Interviewer: What surface does the binder cover on this target, an RNA polymerase sigma-70 region 2 domain-containing protein from an Actinomycetes bacterium?

The target sequence is: MPGDRLSATPHRCPGFVTDLVLRCADGEEEALGRLVDLFLPWVLGVVGEASSLMTDALAVEAFGRMWREAPGFDPKLGGAVAWVLEQARLTRVDTLRRGGLRSATAGD

The starting design, a 66-residue minibinder, is: MSAAELARRFAKSMTAEQRREFLDLLERLDELDEEEMRELMRRSIEKFGGPHGEYLKLVFRDILEQ

The two are predicted to dock like this:
């Protein structure tokens, strides 16, 4: 038996979520749809913390970000689940920065 | 009821503890091989039940049947 098994070289099967992100990077829209199906509850929860009124629009923004940023995803640097949640968190951060500025200028 | 509607109800009904449990589940999915992943999902569908279980069936049935 060689020291390498066929499945062991680069080879590690990508995890389920990792595979979806990599397929998004390859332009497969169905993979994005599956990411939406998987993560919509969390993305809604994360972005809803920034604005309950804008929650749906912010969720769309978060998944749009995932689509655009998927080519830069590197599974060697971190897990896909953490990466997906980071995209939602960055969308929330951007919204809070804008909301903070608006809150400073607008009253009730 | 669509998957998006179930997801919205799921998100609104989850406690912080349930949210953390579900994130742990998703992270384990990404570390398991396909056969282990399918088994974990079947167990989770049974565990959550109700609207949460229906959501998981919709999302994972399609993927697991590939």
């Amino acid at each position: 038996m060689p020291g390498d098994r066929l499945s062991a070289t680069p080879h590690r099967c990508p995890g389920f979520v990792t595979d979806l992100v990599l397929r998004c990077a390859d332009g497969e829209e169905e993979a994005l749809g599956r990411l939406v199906d998987l993560f919509l509850p969390w993305v809604l929860g994360v972005v809803g913390e920034a604005s309950s009124l804008m929650t749906d629009a912010l969720a769309v923004e978060a998944f749009g970000r995932m689509w655009r940023e998927a080519p830069g995803f590197d599974p060697k640097l971190g897990g896909a689940v953490a990466w997906v949640l980071e995209q939602a968190r960055l969308t929330r951060v951007d919204t809070l920065r804008r909301g903070g500025l608006r809150s400073a200028t607008a009253g009730d | 009821m669509s998957a998006a509607e179930l997801a919205r109800r799921f998100a609104k009904s989850m406690t912080a503890e349930q949210r953390r449990e579900f994130l742990d589940l998703l992270e384990r999915l990404d570390e398991l091989d396909e056969e282990e992943m399918r088994e974990l999902m079947r167990r989770s569908i049974e565990k959550f039940g109700g609207p949460h279980g229906e959501y998981l069936k919709l999302v994972f049935r399609d993927i697991l049947e590939q």

Designer: It covers a mostly helical, hydrophobic patch formed by the target's Phe16, Val17, Leu38 through Trp42, Leu44, Val81 and Leu85, with charged Arg34 and Asp37 alongside. All structures and binding effects here are computed from modelled interfaces, not measured. Each mutant is compared with the template, the best design so far.

Interviewer: What does A7I do in the binder's first helix?

Designer: It is predicted to be neutral. Ala7 rests against the target's Leu40 and Pro41, while the larger isoleucine meets Asp37 and Leu40. The binder's Tyr55 also loses a backbone hydrogen bond to target Leu38. The template stays.

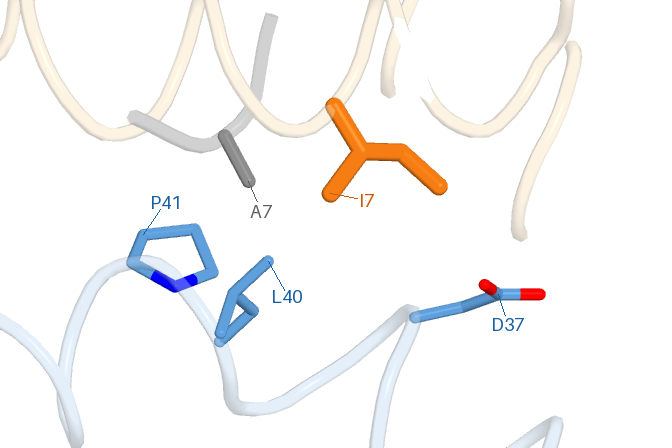
A7I beside target Asp37, Leu40 and Pro41, with the old side chain gray, the new one orange and target residues blue. Here and below, any dashes link polar atoms that lie close in one sampled model; some don't hold up in repeat predictions, and the text doesn't count them.

Interviewer: And Q66R, at the binder's C-terminus?

Designer: Predicted affinity is essentially unchanged. Neither glutamine nor arginine makes a lasting target contact there, so the added charge has no evident partner. It isn't kept.

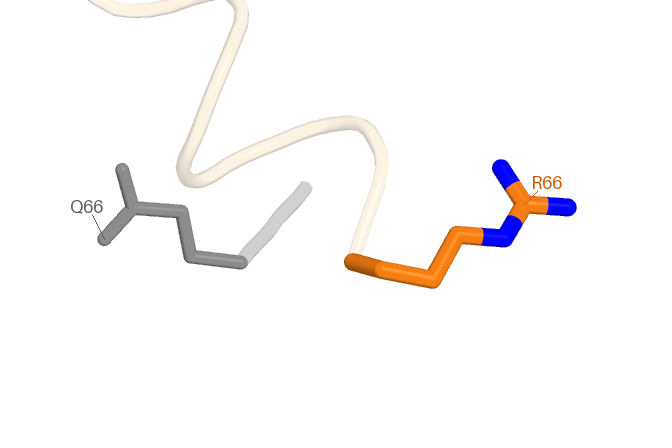
Q66R, with the old binder laid onto the new pose and no target residue near enough to draw.

Interviewer: What about A3R, early in the first helix?

Designer: Predicted affinity rises sharply. Ala3 only grazes the target's Asp37, whereas arginine lies against it and forms a salt bridge. That pairing probably outweighs the like charge of target Arg34 nearby. The binder's Met41 also gains contact with target Phe16, while its Phe60 loses it. This mutant becomes the template.

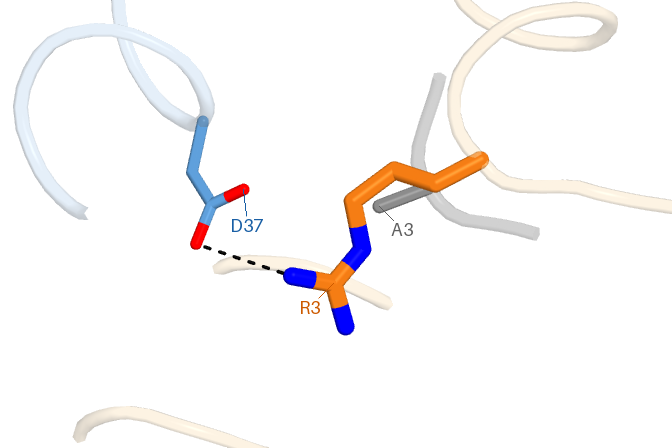
A3R beside target Asp37.

Interviewer: How does A7I/R8L/A11S/L23V fare, across the first two helices?

Designer: Predicted binding is stronger, and all four mutations are carried forward. Ile7 touches the target's Asp37, Leu8 meets Leu40, and Ser11 sits on Leu40 and Pro41. Val23 keeps leucine's contacts with target Trp42 and Leu85. The salt bridge to target Asp56 passes from the binder's Arg8 to its Lys12, and its Arg19 gains a hydrogen bond to the Pro41 backbone. No single mutation can take the credit.

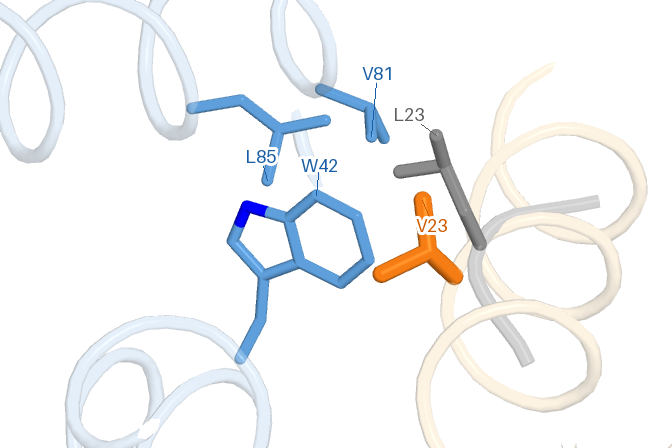
L23V beside target Trp42, Val81 and Leu85.

Interviewer: What happens with S11M/V23M/L26W/Y55L?

Designer: Computed binding goes down steeply, and no reliable bound arrangement emerges. In the template, these positions cover the target's Leu38 through Trp42, and Tyr55 supplies hydrogen bonds that leucine's side chain cannot. The other three side chains grow, so crowding is plausible, but the cause can't be isolated.

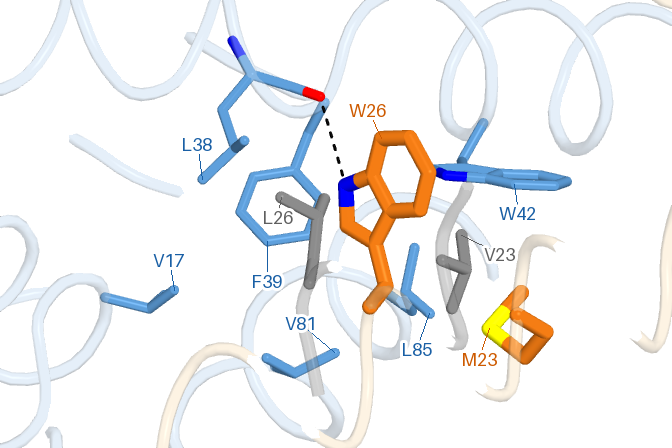
L26W and V23M with target Val17, Leu38, Phe39, Trp42, Val81 and Leu85.

Interviewer: Does L8M change anything in the first helix?

Designer: Predicted binding stays about level. Methionine keeps leucine's contact with the target's Leu40 and also reaches Leu44. Either hydrophobic side chain seems to suit the spot, and Leu8 remains.

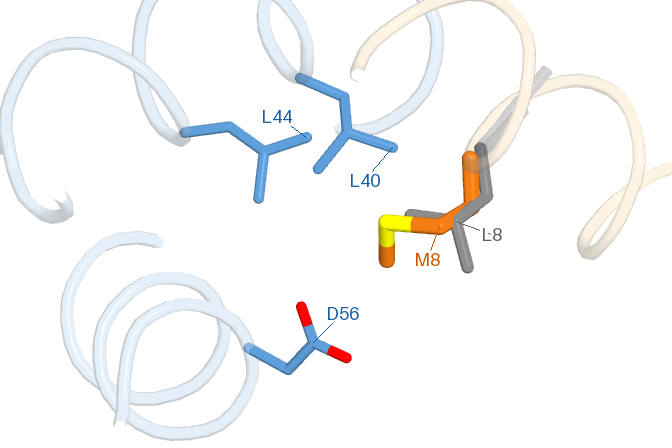
L8M with target Leu40, Leu44 and Asp56.

Interviewer: And M14E, in the loop after that helix?

Designer: It is predicted to be strongly deleterious. Met14 lies against the target's Pro41, and the mutant has no dependable placement. A carboxylate is presumably a poor partner for that nonpolar ring.

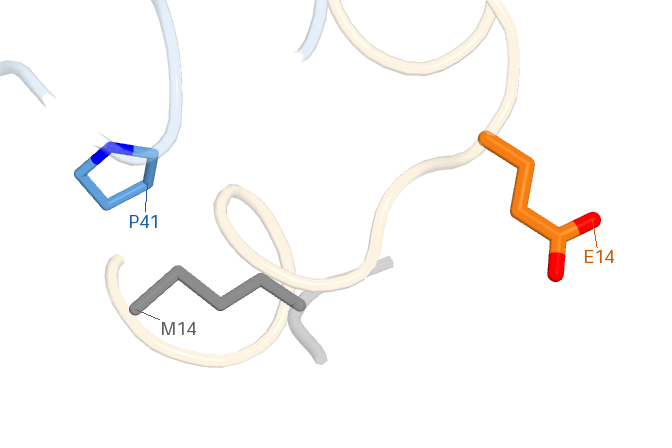
M14E laid onto the template's pose, beside target Pro41.

Interviewer: What comes of Y55W in the fourth helix?

Designer: Predicted affinity falls. Tyr55 touches the target's Pro41 and hydrogen-bonds to the backbone of Asp37 and Leu38. Tryptophan contacts Leu38 and Pro41 but makes neither bond, which suggests that tyrosine's hydroxyl matters. Tyr55 stays.

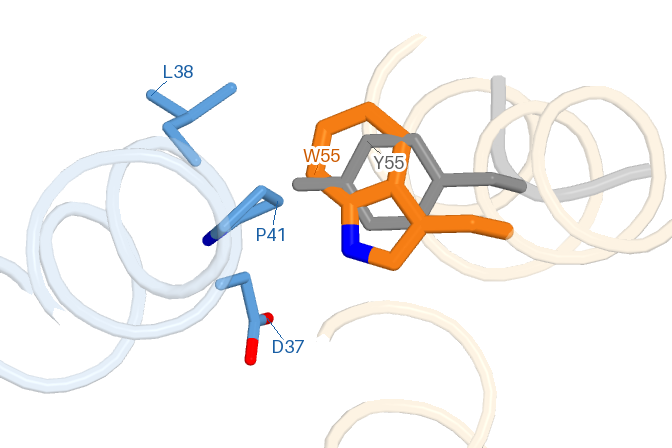
Y55W with target Asp37, Leu38 and Pro41.

Interviewer: How about L26Y in the second helix?

Designer: Predicted binding is much weaker. Like leucine, tyrosine contacts the target's Leu38 and Phe39, and it even adds a hydrogen bond to the Leu38 backbone. However, the binder's Phe22 loses its contact with Leu38. The ring may be too bulky here.

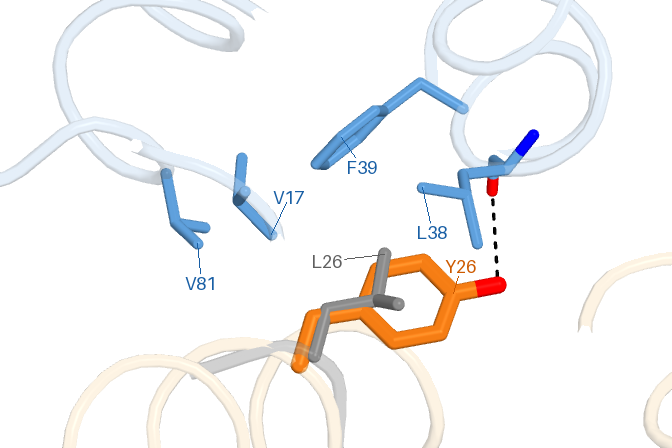
L26Y with target Val17, Leu38, Phe39 and Val81.

Interviewer: And L26I at the same position?

Designer: It is predicted to impair binding, though less severely. Isoleucine still meets the target's Leu38 and Phe39, while the binder's Ile7 loses touch with Asp37. The contacts explain little, but branching closer to the backbone may fit less well.

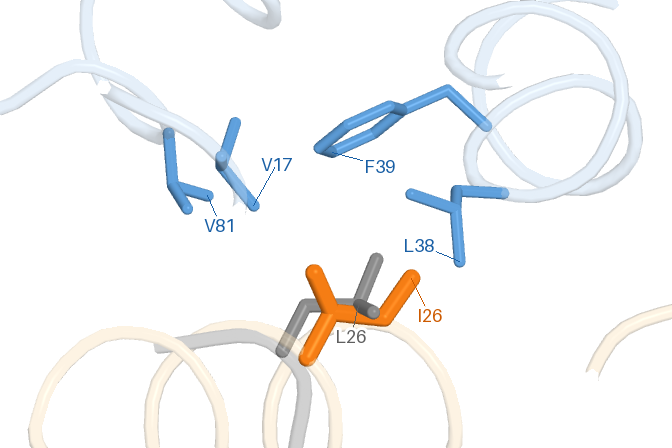
L26I with target Val17, Leu38, Phe39 and Val81.

Interviewer: What does L26K do?

Designer: Computed binding goes down drastically, with no trustworthy pose. Lysine would bring a charge to where leucine meets the target's hydrophobic Leu38 and Phe39. Together, these mutants suggest that both shape and nonpolar character count, and Leu26 is retained.

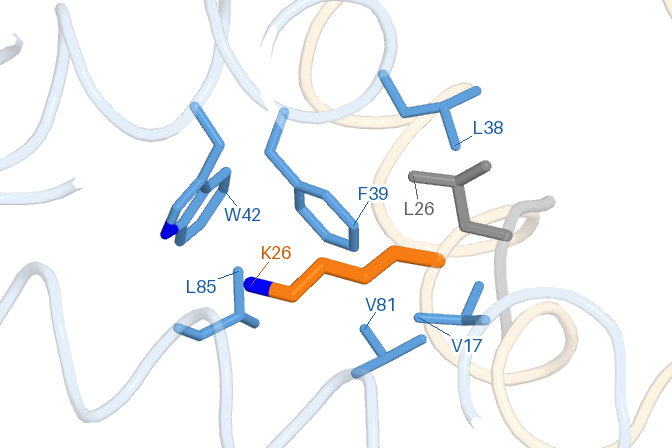
L26K laid onto the template's pose, with target Val17, Leu38, Phe39, Trp42, Val81 and Leu85.

Interviewer: Back in the first helix, what about I7R?

Designer: Predicted affinity falls sharply. Isoleucine touches the target's Asp37, while arginine forms a salt bridge with it and also reaches Val36 and Leu40. But the binder's Leu8, Met41 and Tyr55 lose contact with target Leu40, Phe16 and Pro41, respectively. Accommodating the long side chain may cost more than the bridge earns.

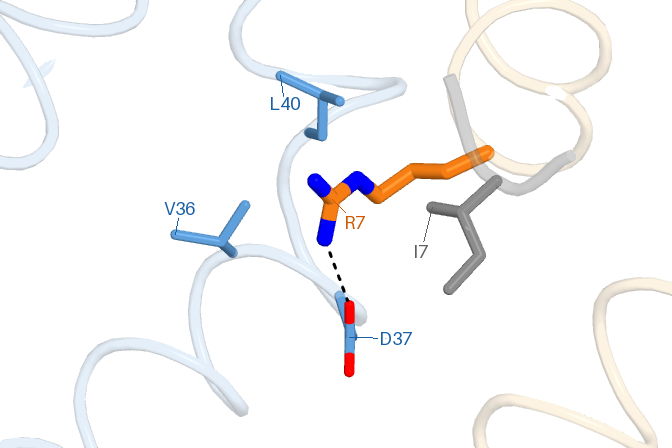
I7R with target Val36, Asp37 and Leu40.

Interviewer: How does F22H fare in the second helix?

Designer: It is predicted to improve binding. Phenylalanine rests on the target's Leu38, whereas histidine hydrogen-bonds to that residue's backbone. A compact polar ring seems to suit this spot, even though the binder's Ile7 loses contact with Asp37. This mutant is the new template.

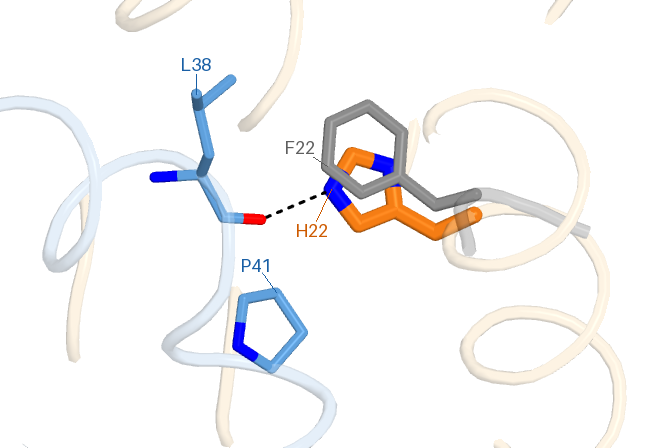
F22H with target Leu38 and Pro41.

Interviewer: And L29D, further along that helix?

Designer: Predicted binding is far weaker. Leu29 only brushes the target's Phe16, and aspartate makes no stable contact. The binder shifts, its Asp30 loses a hydrogen bond to the Phe16 backbone, and its Leu8 leaves target Leu44. Leucine may help hold the binder in shape, so it stays.

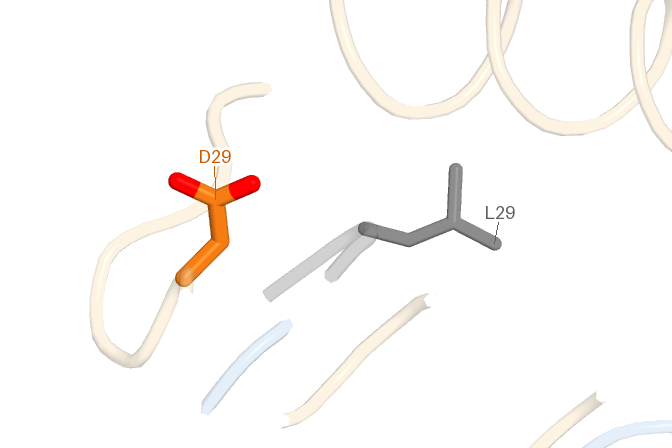
L29D, with the old binder laid onto the new pose and no target residue near enough to draw.

Interviewer: What happens with H22Y?

Designer: Computed binding goes down markedly. Tyrosine keeps histidine's hydrogen bond to the target's Leu38 backbone and adds packing against Leu38 and Pro41, so the contacts don't explain the drop. Size might, since histidine is the smallest of the three rings tried here.

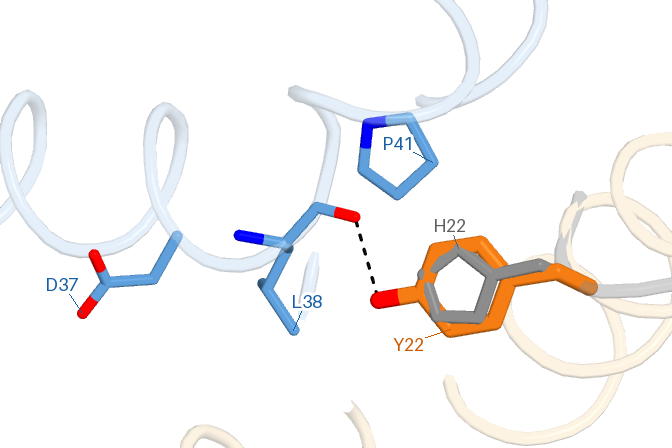
H22Y with target Asp37, Leu38 and Pro41.

Interviewer: What about S11I/K12N/H22F/D62N?

Designer: The combination is predicted to be highly deleterious, and its placement is uncertain. It removes the charges behind two salt bridges, binder Lys12 to target Asp56 and binder Asp62 to target Arg34. It also gives up His22's hydrogen bond and adds bulk beside target Leu40 and Pro41. Any of these could contribute.

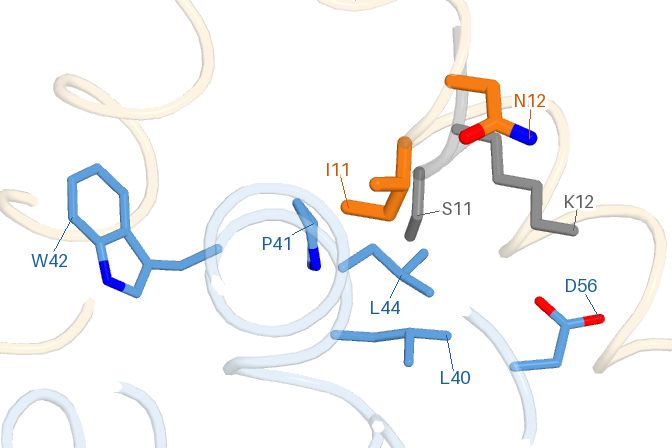
S11I and K12N laid onto the template's pose, with target Leu40, Pro41, Trp42, Leu44 and Asp56.

Interviewer: And V59P in the fourth helix?

Designer: Predicted affinity falls a long way, with no credible pose. Val59 sits against the target's Asp37. Proline lacks the amide hydrogen that a helix needs, so it probably distorts the segment carrying the binder's Tyr55 and Asp62. Valine stays.

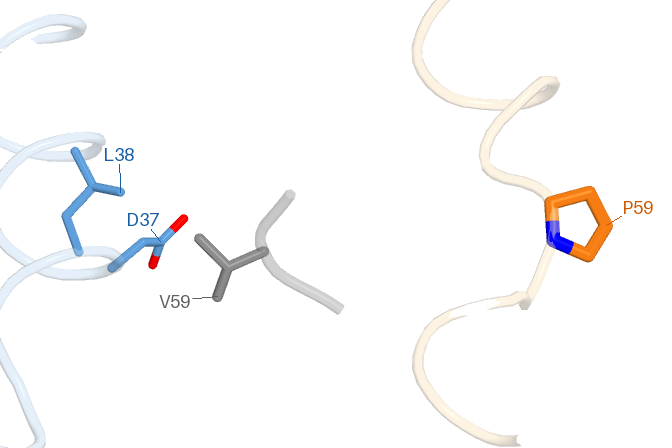
V59P laid onto the template's pose, with target Asp37 and Leu38.

Interviewer: Which design comes out best overall?

Designer: The one carrying A3R/A7I/R8L/A11S/F22H/L23V. Its predicted binding is far stronger than the starting design's, and its interface is modelled with confidence.

Its sequence is: MSRAELILRFSKSMTAEQRREHVDLLERLDELDEEEMRELMRRSIEKFGGPHGEYLKLVFRDILEQ

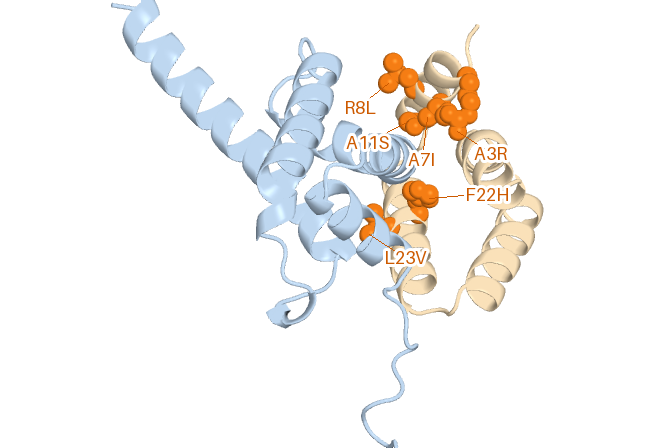
The final complex, with the target pale blue, the binder pale orange and the side chains that differ from the start as orange spheres.

Interviewer: So what does this target want from a binder?

Designer: The predictions favor a closely fitted hydrophobic center. The binder's Leu26 covers target Leu38 and Phe39, Met14 covers Pro41, and Val23 meets Trp42 and Leu85. Leucine or methionine serves at binder position 8, against Leu40, while Met37, Met41 and Ile63 gather around target Phe16.

They also favor well-placed hydrogen bonds to the target's backbone, from His22 to Leu38 and from Tyr55 to Asp37 and Leu38. The binder's Asp30 bonds to the backbone of Phe16 through Thr18, though it is never mutated. Around the edge, opposite charges pair up: binder Arg3 with Asp37, Lys12 with Asp56, and Asp62 with Arg34. Of these, only Arg3 is tested alone.

The predictions argue against charge at binder positions 14, 26 and 29, arginine at 7, tyrosine at 22 or 26, isoleucine at 26, tryptophan at 55, and proline within the fourth helix. An extra hydrogen bond or salt bridge seems to pay only when its side chain fits the surrounding packing.